The target was an integrase zinc-binding domain-containing protein from Plakobranchidae.

Target sequence: MARQAIVNLPASSTKLQDIIACQKTDPELKEVRNYCSLGWPAFMPQNPLLQLYWDNQRYLTMVDDLLLYNDRIVIPREMRLEMLDKLHESHLGITKCRALAQTSIWWPNITSHIEEM

Starting minibinder sequence: RRRAWRWLIRILRRLILIRAILKLLLLLGDDGGDMSEEELIDLIIRVKEVIREVRRIARRARRQ

Predicted starting complex, target first:
């Protein structure tokens, strides 16, 4: 494990802690986190919001108390507008930097939400 | 029967997490600490290379 890299992350990792805390209270993500840890339901949930995650269950994992979609951090609903603003800010320097940063986060229909801004 | 493969899989998952966090720091900008954008990009690339090597080793260990 790259335990030392996690331990050595700067204090600005408090945003990461905010994401983890909000994942735990988000109505859908708290269930998704449980499914990843304990097992997914055999049948598609009736709740349409949970169906979006159930369809993607093979890409969703828990690592060190953080919900991931492949190598992207799953963003709770209440933080999504903040992250959309970050994606649209011009503070990113190099085109490669911007492209790489845009692959850092995920939520269902994120592409549509980016296009709507 | 030792579980070297399981240790490698655990290491792999942690490396993926670290790379995800580094990409988040890049998105957030200067509030990510002392590291410049160039240093972050270099580290993200270096971690991807380590992930690739660990995957190769893990595949070897699983087949044996």
């Amino acid at each position: 494990m790259a335990r030392q890299a996690i331990v050595n992350l700067p204090a600005s990792s408090t945003k990461l802690q905010d994401i983890i805390a909000c994942q735990k209270t988000d109505p859908e993500l708290k269930e998704v986190r449980n499914y990843c840890s304990l097992g997914w339901p055999a049948f598609m949930p009736q709740n349409p919001l949970l169906q979006l995650y159930w369809d993607n269950q093979r890409y969703l994992t828990m690592v060190d108390d953080l919900l991931l979609y492949n190598d992207r951090i799953v963003i709770p609903r209440e933080m999504r507008l903040e992250m959309l603003d970050k994606l649209h800010e011009s503070h990113l320097g190099i085109t490669k930097c911007r492209a790489l940063a845009q692959t850092s986060i995920w939520w269902p229909n994120i592409t549509s939400h980016i296009e709507e801004m | 029967r030792r579980r070297a493969w399981r240790w490698l899989i655990r290491i792999l998952r942690r490396l993926i997490l670290i790379r995800a966090i580094l990409k988040l720091l890049l998105l957030l900008g200067d509030d990510g600490g002392d590291m410049s954008e160039e240093e972050l990009i270099d580290l993200i690339i270096r971690v991807k290379e380590v992930i690739r090597e660990v995957r190769r080793i893990a595949r070897r260990a699983r087949r044996q």

Every structure and binding outcome here was predicted by computation, and none was measured.

## Step 1

The predicted affinity of the R19F and L24K variant came out far behind the start, our first working design. On the binder's first helix, Arg19 had formed a salt bridge with target Asp71, and Leu24 had rested against target Ile19 and Ile73. No reliable complex emerged, perhaps because one charge pair vanished while a new charge met a greasy patch.

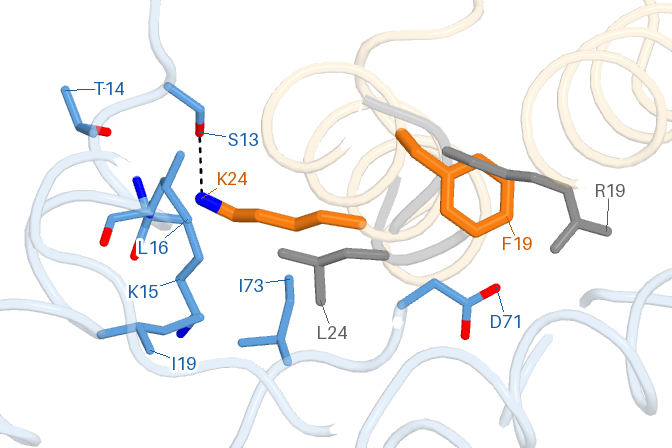
R19F and L24K, old side chains gray and new ones orange, with target Ile19, Asp71 and Ile73 in blue. Here and below, any dashes link polar atoms that lie close in one sampled model; only those that persist from model to model count as bonds in the text.

## Step 2

L28I with I44V was a probable wash for predicted binding, so neither was kept. Binder residue 28 still touched target Lys15 and Met83 but lost Lys86. On the second helix, the shorter Val44 still reached target Leu100.

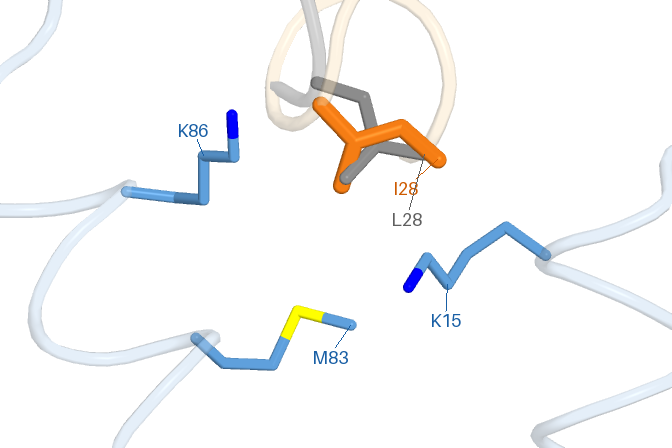
L28I beside target Lys15, Met83 and Lys86.

## Step 3

When introduced together, L15F, A20L and L27F severely impaired predicted binding, leaving no dependable pose. Binder Leu15 had lacked a steady partner, but Ala20 had faced target Ile73, and Leu27 had nestled among target Lys86, Leu87, Ala101 and Ile105. Extra bulk may have crowded either site.

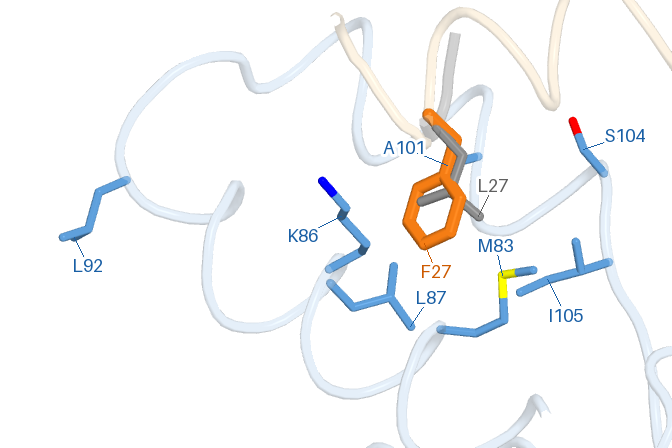
L27F among target Lys86, Leu87, Ala101 and Ile105.

## Step 4

Following L28I and I41V, the complex showed about the same modelled binding, and the working design stood. Binder Val41 still met target Cys97. Ile28 kept only target Lys15, suggesting that this position's other contacts were dispensable.

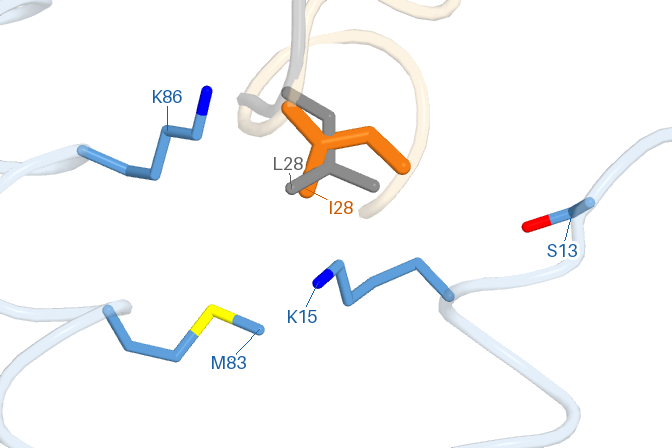
L28I near target Lys15, Met83 and Lys86.

## Step 5

With I18W, K23Y and L28R, the binder was predicted to be far looser and could not be placed reliably. Its Lys23 had paired with target Asp71 and hydrogen-bonded to the backbone there and at Thr103, a network tyrosine would struggle to copy. Added bulk by target Ile6, or added positive charge near target Lys15 and Lys86, could also have hurt.

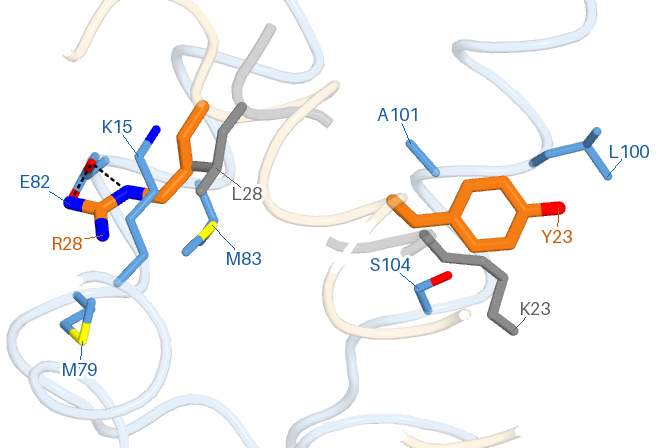
K23Y and L28R with target Lys15, Met83, Leu100 and Ser104.

## Step 6

The computed affinity of the R13W, R14I and I16R variant fell far behind the working design. Binder Arg16 gained a salt bridge to target Asp71, but binder Lys23 lost its own, possibly through competition. Position 13 also gave up a hydrogen bond to the target's Met62 backbone, and position 14 its salt bridge to target Asp64.

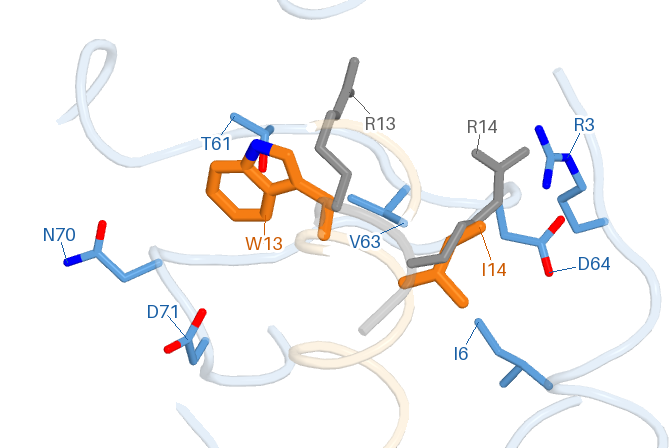
R13W and R14I near target Ile6, Val63 and Asp64.

## Step 7

I16Q, L17R and I44V made a probable improvement in predicted binding, and all three entered the working design. Binder Leu17 had lain against target Val63, Asp64, Leu66 and Leu68. Arginine kept all but Leu66 and added hydrogen bonds to the Val63 and Asp64 backbone, as its long stem and polar tip allow. Binder Gln16 reached target Asn70 as well as Asp71, while Val44 stayed on target Leu100. The new bonds plausibly helped, though no change was tested alone.

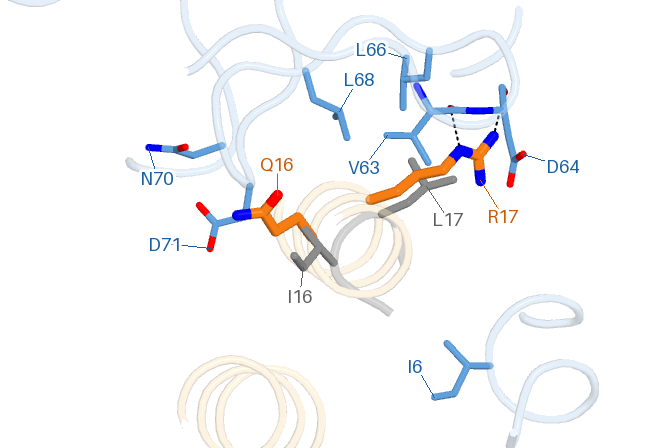
L17R and I16Q with target Val63, Asp64, Leu68, Asn70 and Asp71.

## Step 8

Introduced into this new binder, R13W and L27V greatly impaired modelled binding. Trp13 held target Val63 but lost Thr61. Val27 retained target Leu87 and Ala101 while losing Lys86 and Ile105, so it may have underfilled that pocket.

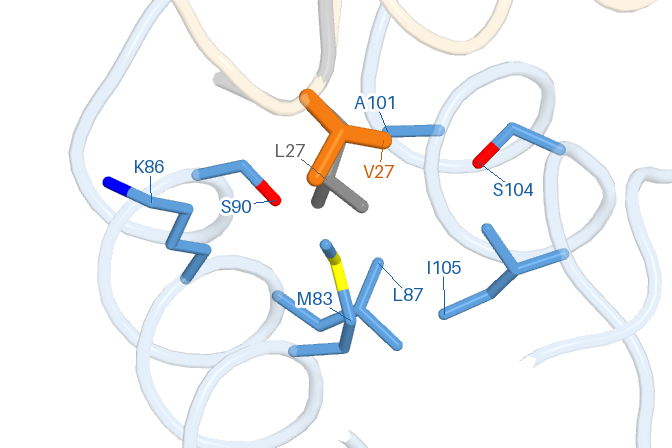
L27V among target Lys86, Leu87, Ala101 and Ile105.

## Step 9

Following K23Y and L27Y, predicted binding was much weaker, with no trustworthy arrangement of the partners. The binder lost its charge facing target Asp71, and a large polar ring probably fitted poorly beside target Leu87 and Ala101.

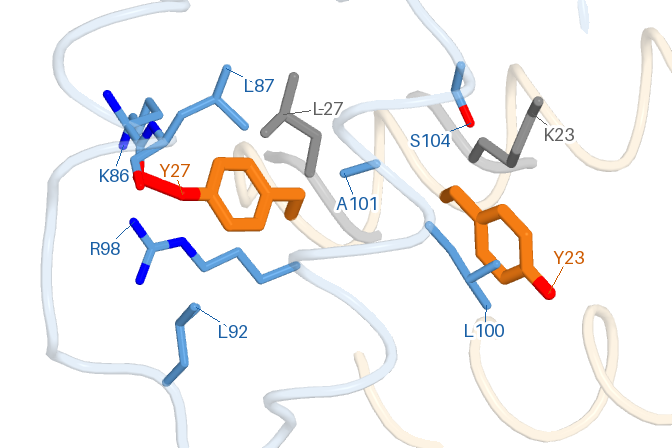
K23Y and L27Y near target Leu87, Ala101 and Ser104.

## Step 10

K23H and D30Q gave a binder expected to be far looser, its position unresolved. Asp30, in the binder's loop, had made no lasting contact. Suspicion therefore fell on histidine, shorter than lysine and mostly neutral, as a partner for target Asp71.

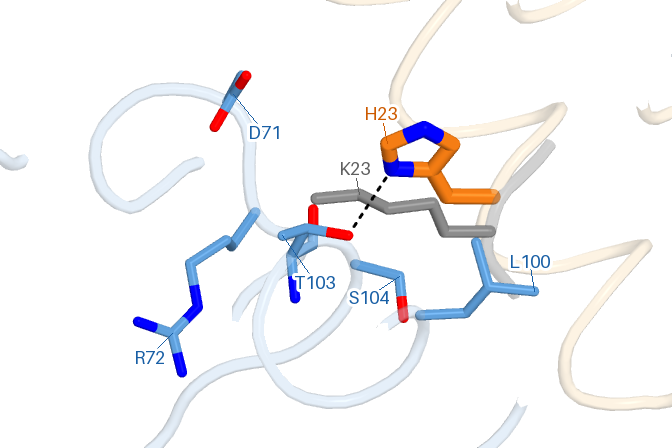
K23H with target Asp71, Thr103 and Ser104.

## Step 11

The predicted affinity of the K23R and L27M variant came out far behind. Binder Arg23 preserved the salt bridge to target Asp71 but lost the backbone hydrogen bonds to Asp71 and Thr103, hinting that charge alone was insufficient. Binder Met27 traded target Lys86 for Met83 and may have shared the blame.

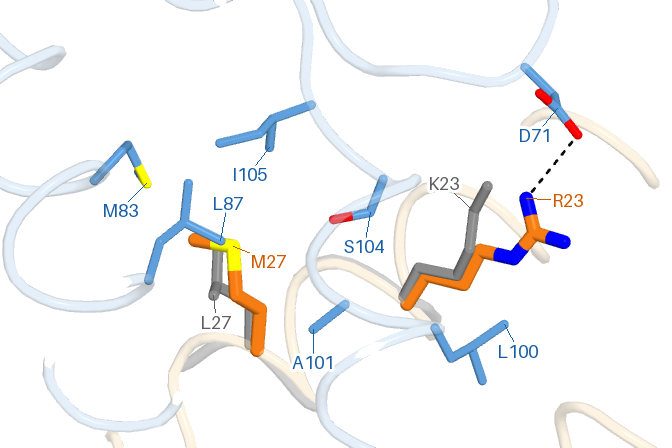
K23R and L27M with target Asp71, Met83, Leu87 and Ser104.

## Step 12

A20I with K23R meant a probable large impairment, as the prediction found no convincing complex. Binder Ala20 had sat against target Asp71, Arg72 and Ile73, one helical turn from the binder's lysine. Enlarging both residues may have overcrowded this stretch.

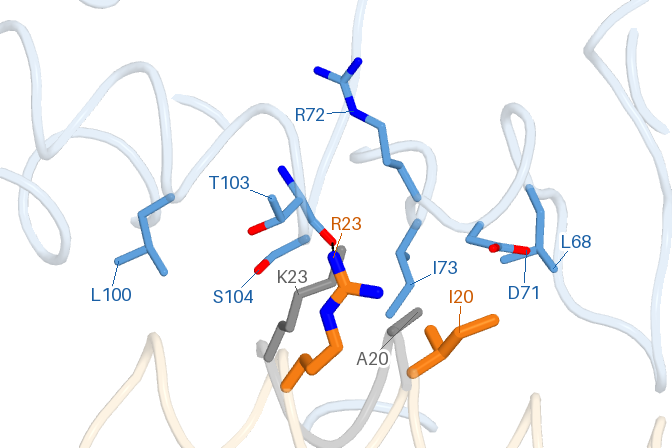
A20I and K23R beside target Asp71, Arg72, Ile73 and Thr103.

## Step 13

When introduced, L24I, L26Q and D30I sharply impaired computed binding. Binder Ile24 still touched target Ile73, Gln26 still met target Cys97 and Leu100, and residue 30 remained unengaged. Contacts with target Thr61, Asn70 and Arg72 disappeared elsewhere, but this did not clearly explain so large a drop.

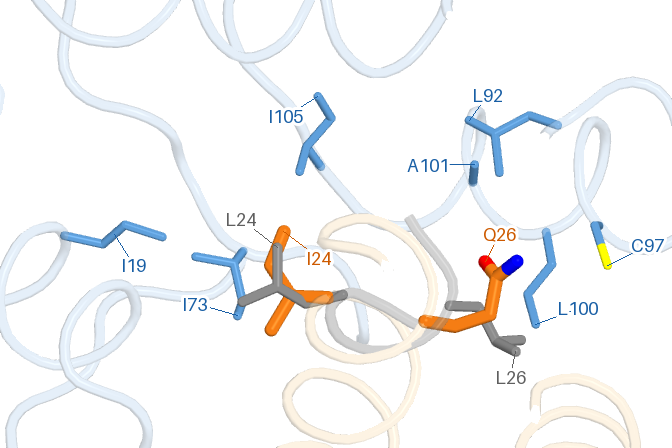
L24I and L26Q near target Ile73, Cys97 and Leu100.

## Step 14

Following R13I, L22K and V44A, modelled binding was badly impaired and no credible pose remained. Binder Arg13 had leaned on target Thr61 and Val63, Leu22 on target Leu9, and Val44 on target Leu100. Shortening two side chains and charging the third could have disrupted any of these contacts.

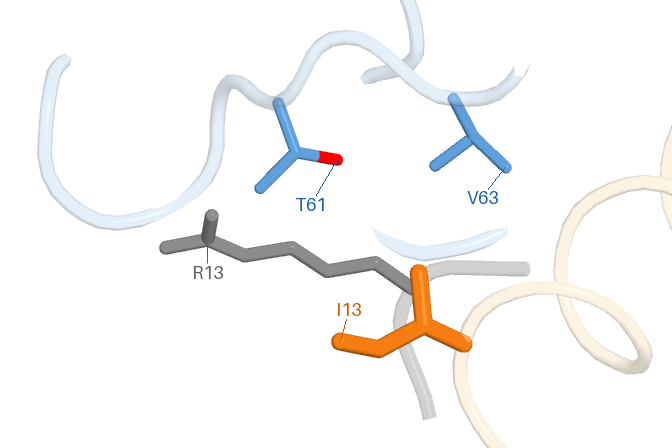
R13I beside target Thr61 and Val63.

## Step 15

With R14K and A20R, the binder was predicted to be much looser. Its Lys14 did not maintain the salt bridge to target Asp64. Arg20 met target Leu68 and Ile73 but left Asp71 and Arg72, and the binder shifted, perhaps to make room for the long side chain.

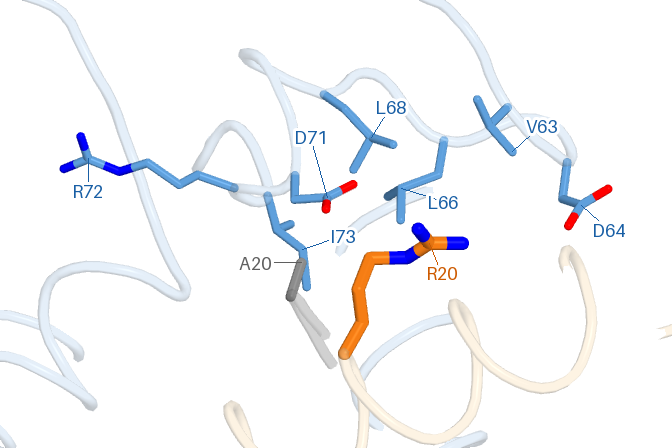
A20R with target Leu68, Asp71, Arg72 and Ile73.

## Step 16

The predicted affinity of the R14Q and R19A variant came out ahead, and both changes were carried forward. Binder Gln14 replaced a salt bridge to target Asp64 with a hydrogen bond, and Ala19 only grazed target Asp71, the arginine's former salt-bridge partner. Binder Lys48 now paired with that aspartate, while Lys23 gained another hydrogen bond to target Thr103. Removing Arg19 may have made room for the lysines, although its effect was not isolated.

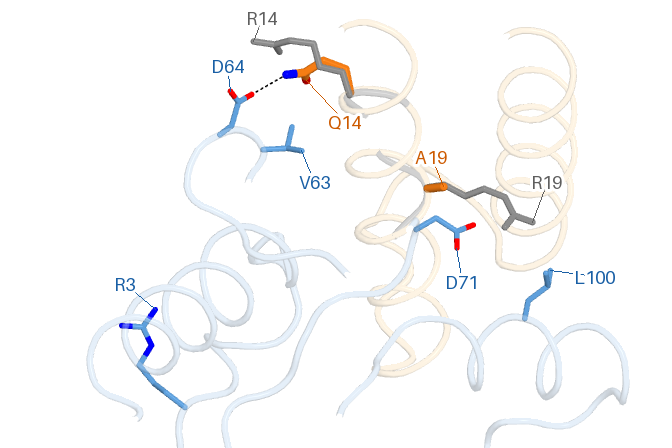
R14Q and R19A near target Asp64 and Asp71.

## Step 17

I18T with I21V was a probable wash in the prediction, and neither was adopted. Binder residue 18 had no steady contact either way, and Val21 kept target Leu16 but released Leu66. Binder Arg17 picked up that leucine, possibly compensating, while the salt bridge from binder Lys48 disappeared without evident cost.

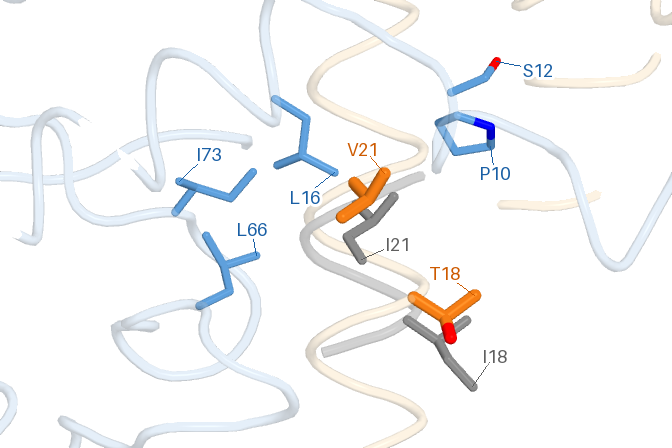
I18T and I21V with target Leu16 and Leu66.

## What the predictions favored

The best design came from step 16. It carried R14Q, I16Q, L17R, R19A and I44V, and was predicted to bind better than the start, with a confidently modelled interface.

Final sequence: RRRAWRWLIRILRQLQRIAAILKLLLLLGDDGGDMSEEELIDLVIRVKEVIREVRRIARRARRQ

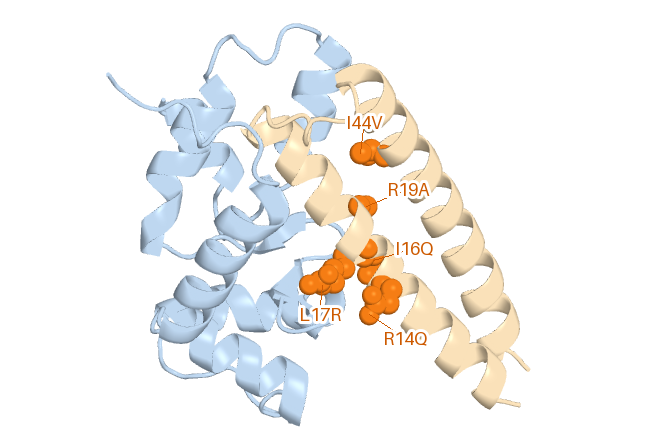
The final complex, target pale blue and binder pale orange, with side chains that differ from the start as orange spheres.

The binder's first helix carried most of the interface. Facing the target's Asp64 and Asp71 loops, the predictions favored hydrogen bonders: Gln14, Arg17 and especially Lys23, whose every replacement came in a much poorer variant, though always alongside other changes. They also favored a small Ala20, and leucines at 24, 26 and 27 against target Ile73, Leu100 and the Leu87 pocket.

Modest aliphatic swaps were tolerated at binder positions 21, 28, 41 and 44, and neither 14 nor 19 needed a charge. As far as grouped changes could show, the things to avoid were bulk at 20, charge in the hydrophobic contacts at 22 and 24, and replacing Arg13, Lys23 or Leu27.